The target is peptide deformylase from Bacillota.

Target sequence: MAYRNIRNNKENNTILRKQAKKVENIDNKVLTLLEDMADTMYQEEGVGLAAPQVGVLKRLVVIDIGAGLIKLINPEIMEQSGQQQGMEGCLSVPGISGEVVRPQKVRIKAQNETGAYFELEGTDLLARAICHEIDHLNGVLFIDKIVPDSNVDNQNERSRRIQ

Starting nanobody sequence: QVQLQESGGGLVQAGGSLRLSCTTSGFTRPVPSISWFRQAPGEEREFVGEIFGSAFPTRYADSVKGRFTISRDNAKNTFYLQMNSLKTEDTAVYYCARIASIRYKPGDPEYYDPWGQGTQVTVSS

Folding the sequences together gives this model.
């Protein structure tokens, strides 16, 4: 497993604004990338990472809020309900954090590494992480959704890292 | 096999401070989050606080907010509970625990596994 460079919005990384492509063939390159994304996420002390953040326009996400690694291939939100407001930050947007409104609960459909479909229901922090990472697949950054007057600039580029 | 081990408990006077440690071992990757609980005699385990990766704020029970601080040192595979302004009601066995399920309810002990063996904190008046 290898570290992959995280793309930073401040360094003119237009890939962060592009639509990621559906993975049609789950081959060894995809499996290796998922492991590398997980290793990168853990090394950066993040709880989630999307493939565009490491320079790959594929619909791949890894998340671990503490209960173990979740790998999501081609994730789609099927249902969402409720609301929560809470702080978010992002390794691709260093020095900025802010409050973002998300669903309290989401239900998603994704593929695992064998290509089989599964469903996952997330609440609270997991729901927030899922929404944040799926936004990356659609070229959306959390800064697009910051609640007005909640933006916090931080000179320490290491603070408030998710992805 | 994954393990958590608490240390740093002891006897302290009210108003004093202690720092507990939770050392993680047997994990193939750094542990992204840890929760602290405590249990007084005859009571159920009570949520104290929970730290995640840098992207989410650390959570604390209302009874300890402003007095307790959770931190981490990934190079040492260790999490810390700094307890300041201790009160006699803080007397308990303190445990660290890992989230066991992606469907967890925060602060509900049945959704955490593994647990450490606990360390006794006794606050005297």
């Amino acid at each position: 497993m290898a570290y992959r460079n995280i793309r930073n919005n401040k360094e003119n990384n237009t890939i962060l604004r592009k639509q990621a492509k559906k993975v049609e063939n789950i081959d060894n390159k995809v499996l290796t990338l998922l492991e590398d994304m997980a290793d990168t996420m853990y090394q950066e002390e993040g709880v989630g990472l999307a493939a565009p953040q490491v320079g790959v326009l594929k619909r791949l996400v890894v998340i671990d809020i503490g209960a173990g690694l979740i790998k999501l291939i081609n994730p789609e939100i099927m249902e969402q309900s409720g609301q929560q407001q809470g702080m978010e930050g992002c390794l691709s947007v260093p020095g900025i954090s802010g409050e973002v409104v998300r669903p309290q609960k989401v239900r998603i459909k994704a593929q695992n590494e064998t290509g089989a479909y599964f469903e996952l229901e997330g609440t609270d922090l997991l729901a927030r992480a899922i929404c944040h990472e799926i936004d990356h697949l659609n070229g959306v950054l959390f800064i697009d959704k910051i609640v007005p007057d909640s933006n916090v600039d931080n000179q320490n580029e290491r603070s408030r890292r998710i992805q | 096999q994954v393990q958590l081990q608490e240390s740093g408990g002891g006897l302290v006077q009210a108003g004093g401070s202690l720092r507990l440690s939770c050392t993680t071992s047997g994990f193939t990757r750094p542990v992204p989050s840890i929760s602290w609980f405590r249990q007084a005699p005859g009571e159920e385990r009570e949520f104290v606080g929970e730290i995640f990766g840098s992207a989410f704020p650390t959570r604390y029970a209302d009874s300890v907010k402003g007095r307790f601080t959770i931190s981490r040192d990934n190079a040492k595979n260790t999490f810390y509970l700094q307890m300041n302004s201790l009160k006699t009601e803080d007397t308990a066995v303190y445990y660290c625990a890992r989230i066991a399920s992606i469907r967890y309810k925060p602060g509900d002990p049945e959704y955490y596994d593994p647990w450490g063996q606990g360390t006794q904190v006794t606050v005297s008046s």

All structures and binding outcomes here are predictions, with no affinity measurements behind them.

The first variant makes the change I99Q in the binder's CDR3 (numbering is sequential along each chain), where isoleucine rests against target G66 and A67. It comes out behind the starting design in the prediction. The glutamine cannot be placed reliably, but a polar amide may be a poor substitute for a hydrocarbon against this small-residue loop.

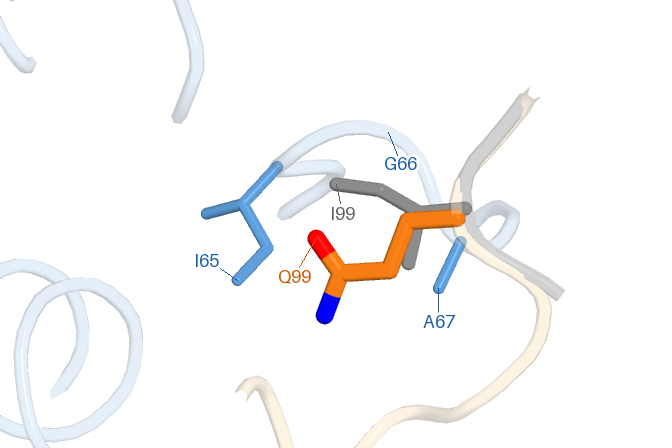
I99Q beside target I65, G66 and A67, with the old side chain gray, the new one orange and target residues blue. These views use one predicted model apiece and draw its polar contacts as dashes; the discussion ignores those that don't recur across predictions.

The next variant combines P30F in CDR1 with A55D in CDR2. The proline touches target Y42, while the alanine touches target I162 and shares a backbone hydrogen bond with R161. Predicted affinity is about the same, and the starting design remains the current lead. The phenylalanine meets target E45, and the aspartate lies against target G89, hydrogen bonding to the backbones of V47 and G89. The changes could each be neutral or could offset one another.

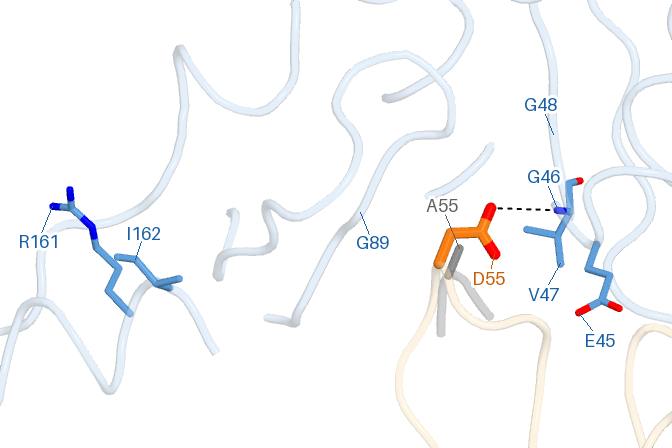
A55D with target V47, G89, R161 and I162.

R103I replaces a CDR3 arginine that forms a salt bridge with target E121. Predicted affinity decreases. The isoleucine's position is uncertain, so this variant alone cannot separate the loss of charge from a poor fit of the new side chain.

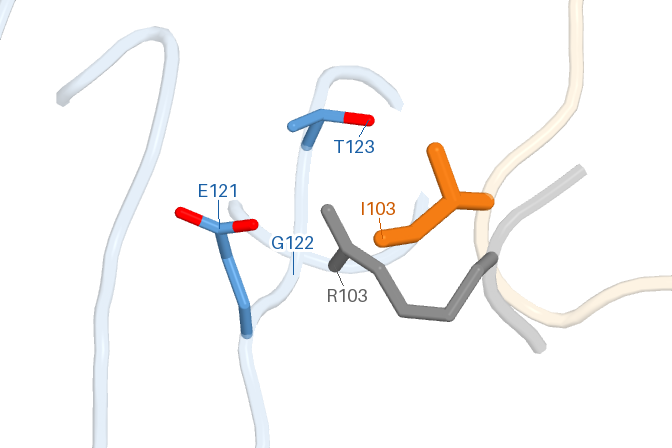
R103I near target E121, G122 and T123.

F52Y adds a hydroxyl to a CDR2 ring that leans on target L125. The prediction puts it level with the current lead. Tyrosine keeps the same contact, suggesting that the ring does the work and the hydroxyl adds little.

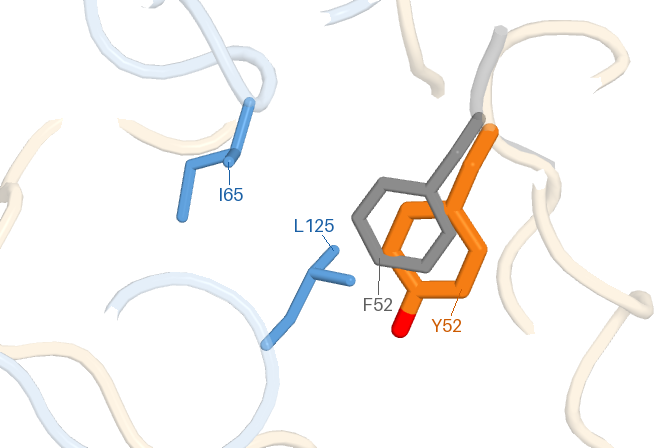
F52Y beside target I65 and L125.

A100L enlarges a CDR3 alanine that only grazes target A67. This variant is predicted to bind more weakly. No dependable placement emerges for the leucine, though the loop may lack room for a larger side chain.

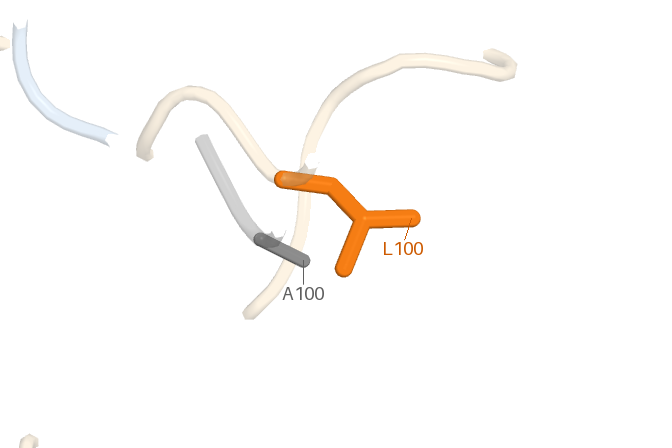
A100L, with no target residue near enough to draw.

R103G removes the binder side chain that pairs with target E121. Predicted affinity holds roughly steady, although glycine makes no lasting contact with the target. The salt bridge therefore looks dispensable, and the isoleucine result more likely reflects a cost of its branched, nonpolar shape.

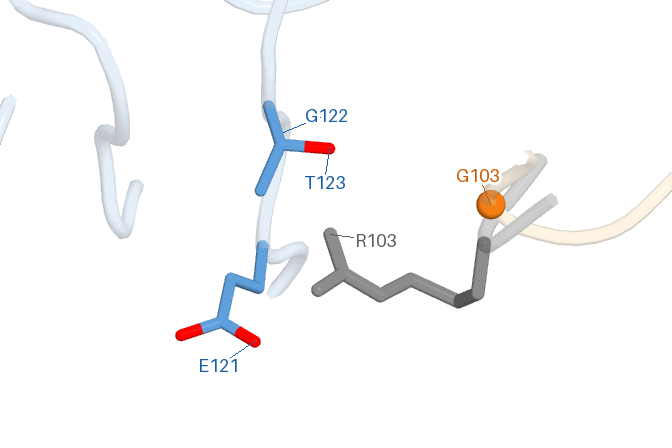
R103G near target E121, G122 and T123.

A55R puts a long, positive side chain in place of the binder alanine next to target R161 and I162. It comes out about even in the prediction. The arginine forms a salt bridge with target E133, hydrogen bonds to the backbones of G48 and G89, and touches G89 and C90. The cost of taking a charge out of water may cancel these gains.

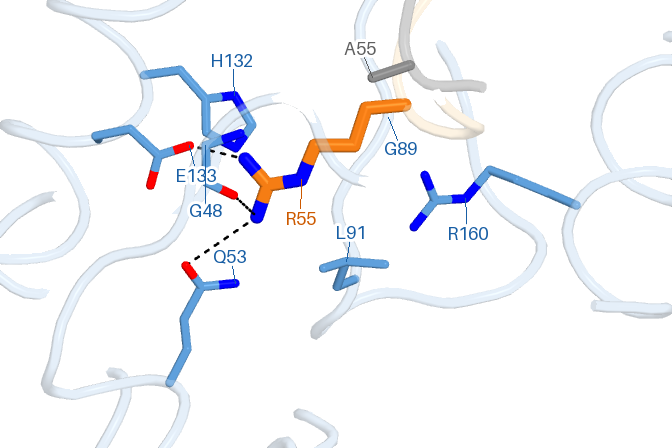
A55R among target G48, G89, H132 and E133.

In CDR1, S33W replaces a serine that hydrogen bonds to the backbone of target I65. The variant falls behind the current lead in the prediction. Its bound arrangement is unclear, but tryptophan probably gives up that bond and crowds a close approach to the target.

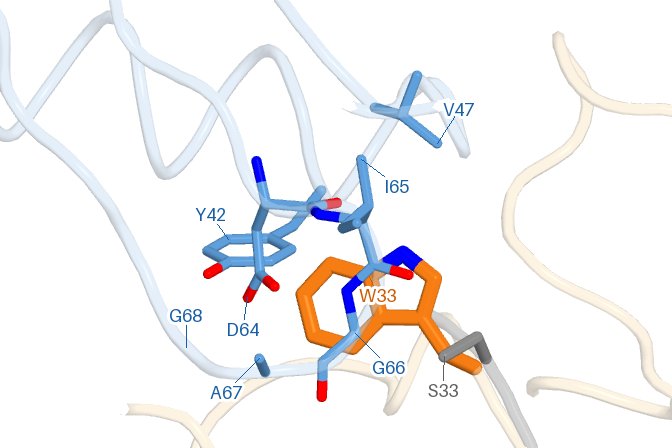
S33W laid onto the earlier design's pose, near target Y42, D64, I65 and G66.

F56H and R103Y come together. Binder F56 sits against target V47, L125, R128 and A129, and binder R103 pairs with target E121. There is little change in predicted affinity. Histidine retains only the contact with target L125, while tyrosine lies against target E121. The narrower contact at binder position 56 seems tolerated, unless the tyrosine compensates for it.

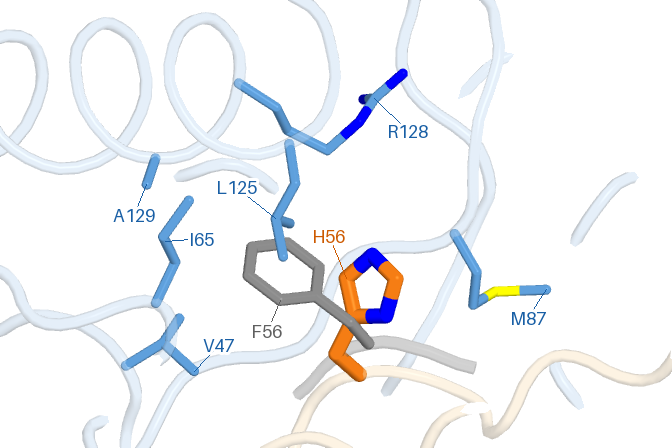
F56H among target V47, L125, R128 and A129.

Y104K exchanges a CDR3 ring that touches target I65 for a flexible, charged side chain. Binding is predicted to be weaker. The lysine has no trustworthy modelled position, but a charge would plausibly be unwelcome beside this nonpolar target residue.

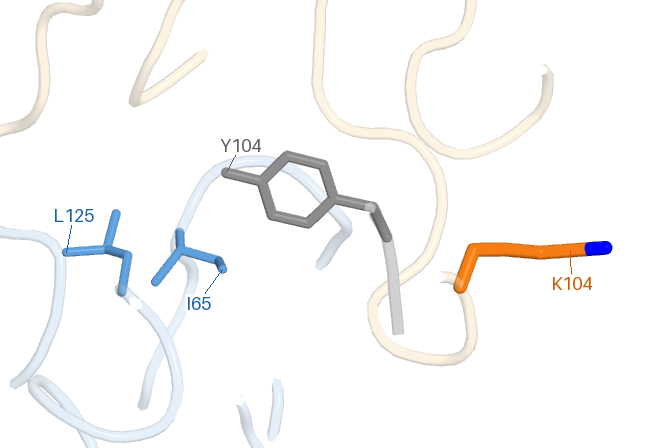
Y104K beside target I65 and L125.

F56M changes only the binder phenylalanine that meets target V47, L125, R128 and A129. The prediction is about level, and the starting design is still the current lead. Methionine may supply similar nonpolar bulk, although its placement is too uncertain to confirm that.

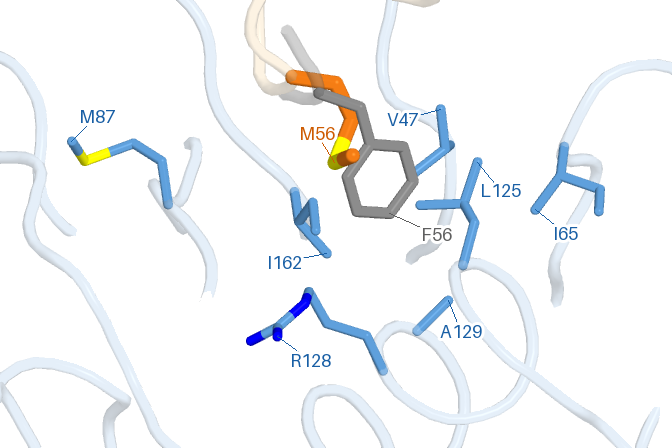
F56M among target V47, M87, L125, R128 and A129.

A55L places a larger hydrocarbon where the binder alanine touches target I162 and bonds to the backbone of R161. Predicted affinity increases greatly, and this variant becomes the current lead. Leucine nestles among target V47, E88, A129 and H132, with a backbone hydrogen bond to G89. Aspartate and arginine also make that bond, so the advantage probably comes from filling the pocket without burying a charge. Binder F52, S54 and R72 gain contacts with target V47, L91 and E45, respectively, while binder I102 loses those with target I70 and L120.

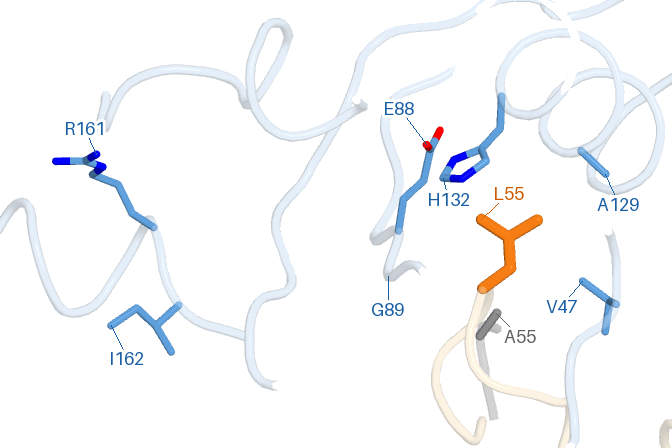
A55L among target V47, E88, G89, A129 and H132.

With A55L in place, R103N changes a binder arginine that no longer holds a consistent target contact. The variant is predicted to bind more tightly and is carried forward. Asparagine hydrogen bonds to the backbones of target E121 and T123 and to the T123 side chain, and it touches G122 and T123. Its short amide appears well matched to the polar groups along this strand.

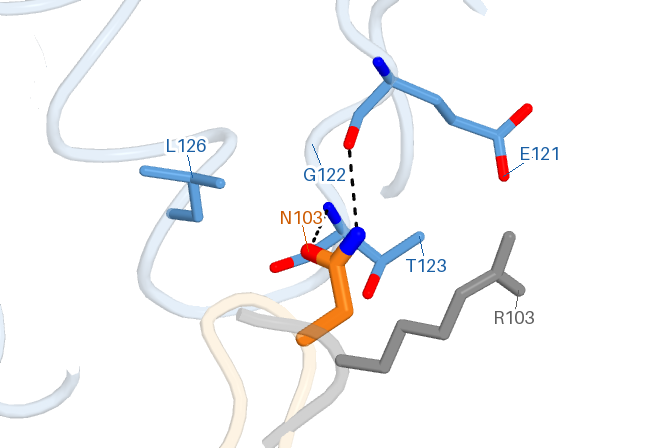
R103N near target E121, G122, T123 and L126.

Y104F removes the hydroxyl from a binder tyrosine that now touches both target I65 and L125. Predicted affinity is essentially unchanged, and the current lead keeps its tyrosine. Phenylalanine preserves both contacts, which suggests that they depend on nonpolar surface.

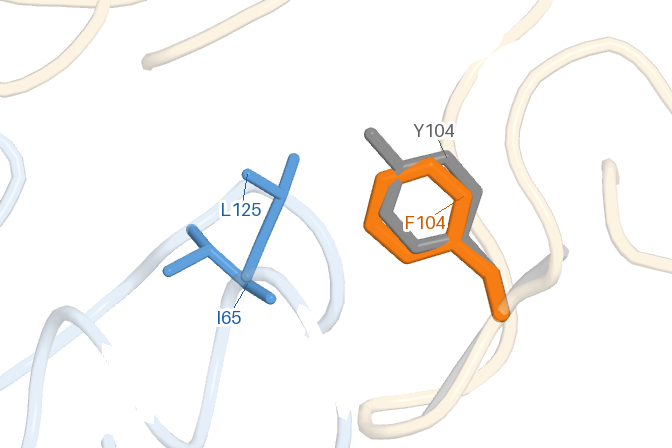
Y104F beside target I65 and L125.

L55G removes the binder side chain lodged among target V47, E88, A129 and H132. It comes out far behind in the prediction. Glycine keeps the backbone bond to target G89, and binder S54 gains a hydrogen bond to the backbone of target E45, but the pocket contacts disappear and binder Y104 loses touch with target L125. This supports the leucine side chain as the source of the earlier gain.

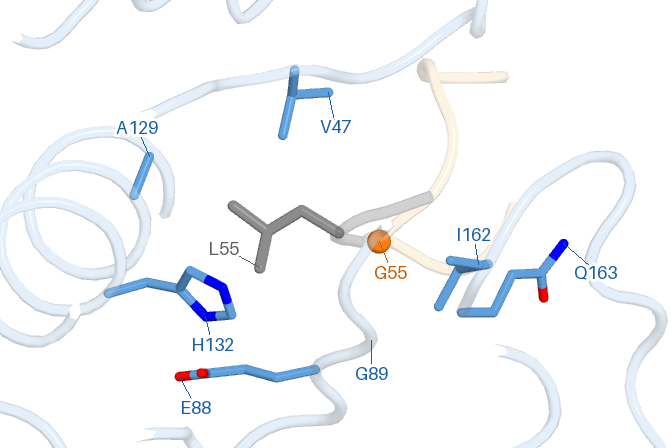
L55G among target V47, E88, G89, A129 and H132.

A100G and Y104P are made together in CDR3, where the alanine brushes target A67 and the tyrosine contacts target I65 and L125. The pair comes out ahead in the prediction and joins the current lead. Glycine still only skims target A67, and proline keeps the contact with target I65. Binder P106 now reaches target L125, and binder P32 gains contact with target G66. Meanwhile, binder R98 loses its hydrogen bond to the target G66 backbone, and binder N103 sits less snugly on target T123 while keeping its hydrogen bonds. Glycine and proline may reshape the loop favorably, but neither can be credited alone.

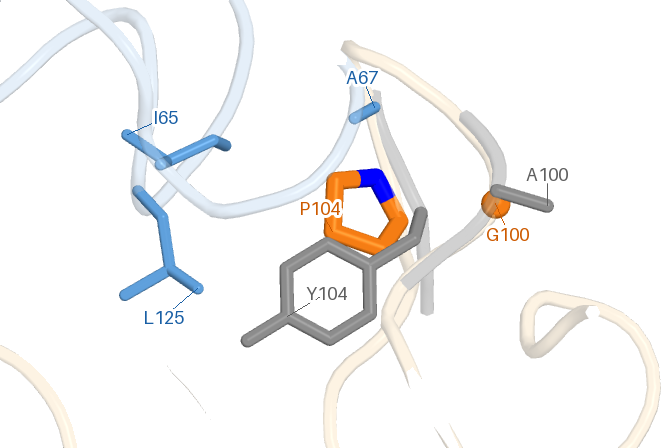
Y104P and A100G with target I65, A67 and L125.

The best design overall carries A55L, A100G, R103N and Y104P. It is predicted to bind far more tightly than the starting design, and its interface is modelled with confidence.

Final sequence: QVQLQESGGGLVQAGGSLRLSCTTSGFTRPVPSISWFRQAPGEEREFVGEIFGSLFPTRYADSVKGRFTISRDNAKNTFYLQMNSLKTEDTAVYYCARIGSINPKPGDPEYYDPWGQGTQVTVSS

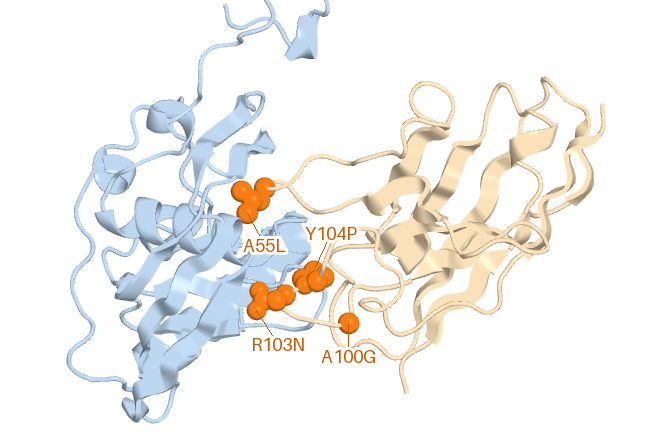
The whole final complex, with the target pale blue, the binder pale orange and side chains that differ from the start as orange spheres.

Above all, the predictions favor a medium-sized nonpolar side chain at binder position 55, where leucine fills the pocket lined by target V47, E88, A129 and H132. Small or charged residues forgo that gain. Nearby, binder F52 and F56 cover target V47 and L125, and the alternatives tried there bring no predicted benefit. In CDR3, the predictions favor a short amide at 103 to hydrogen bond along target E121 to T123, nonpolar contact from binder I99 to target G66, and proline at 104 against target I65, together with glycine at 100. In CDR1, they favor keeping the small hydrogen-bonding S33. Binder R29 forms salt bridges with target E35 and D39, and binder R72 and N74 engage target E45, though no variant tests their importance. The binder changes that the predictions argue against are added bulk at 33 or 100, glycine at 55, glutamine at 99, isoleucine at 103 and lysine at 104.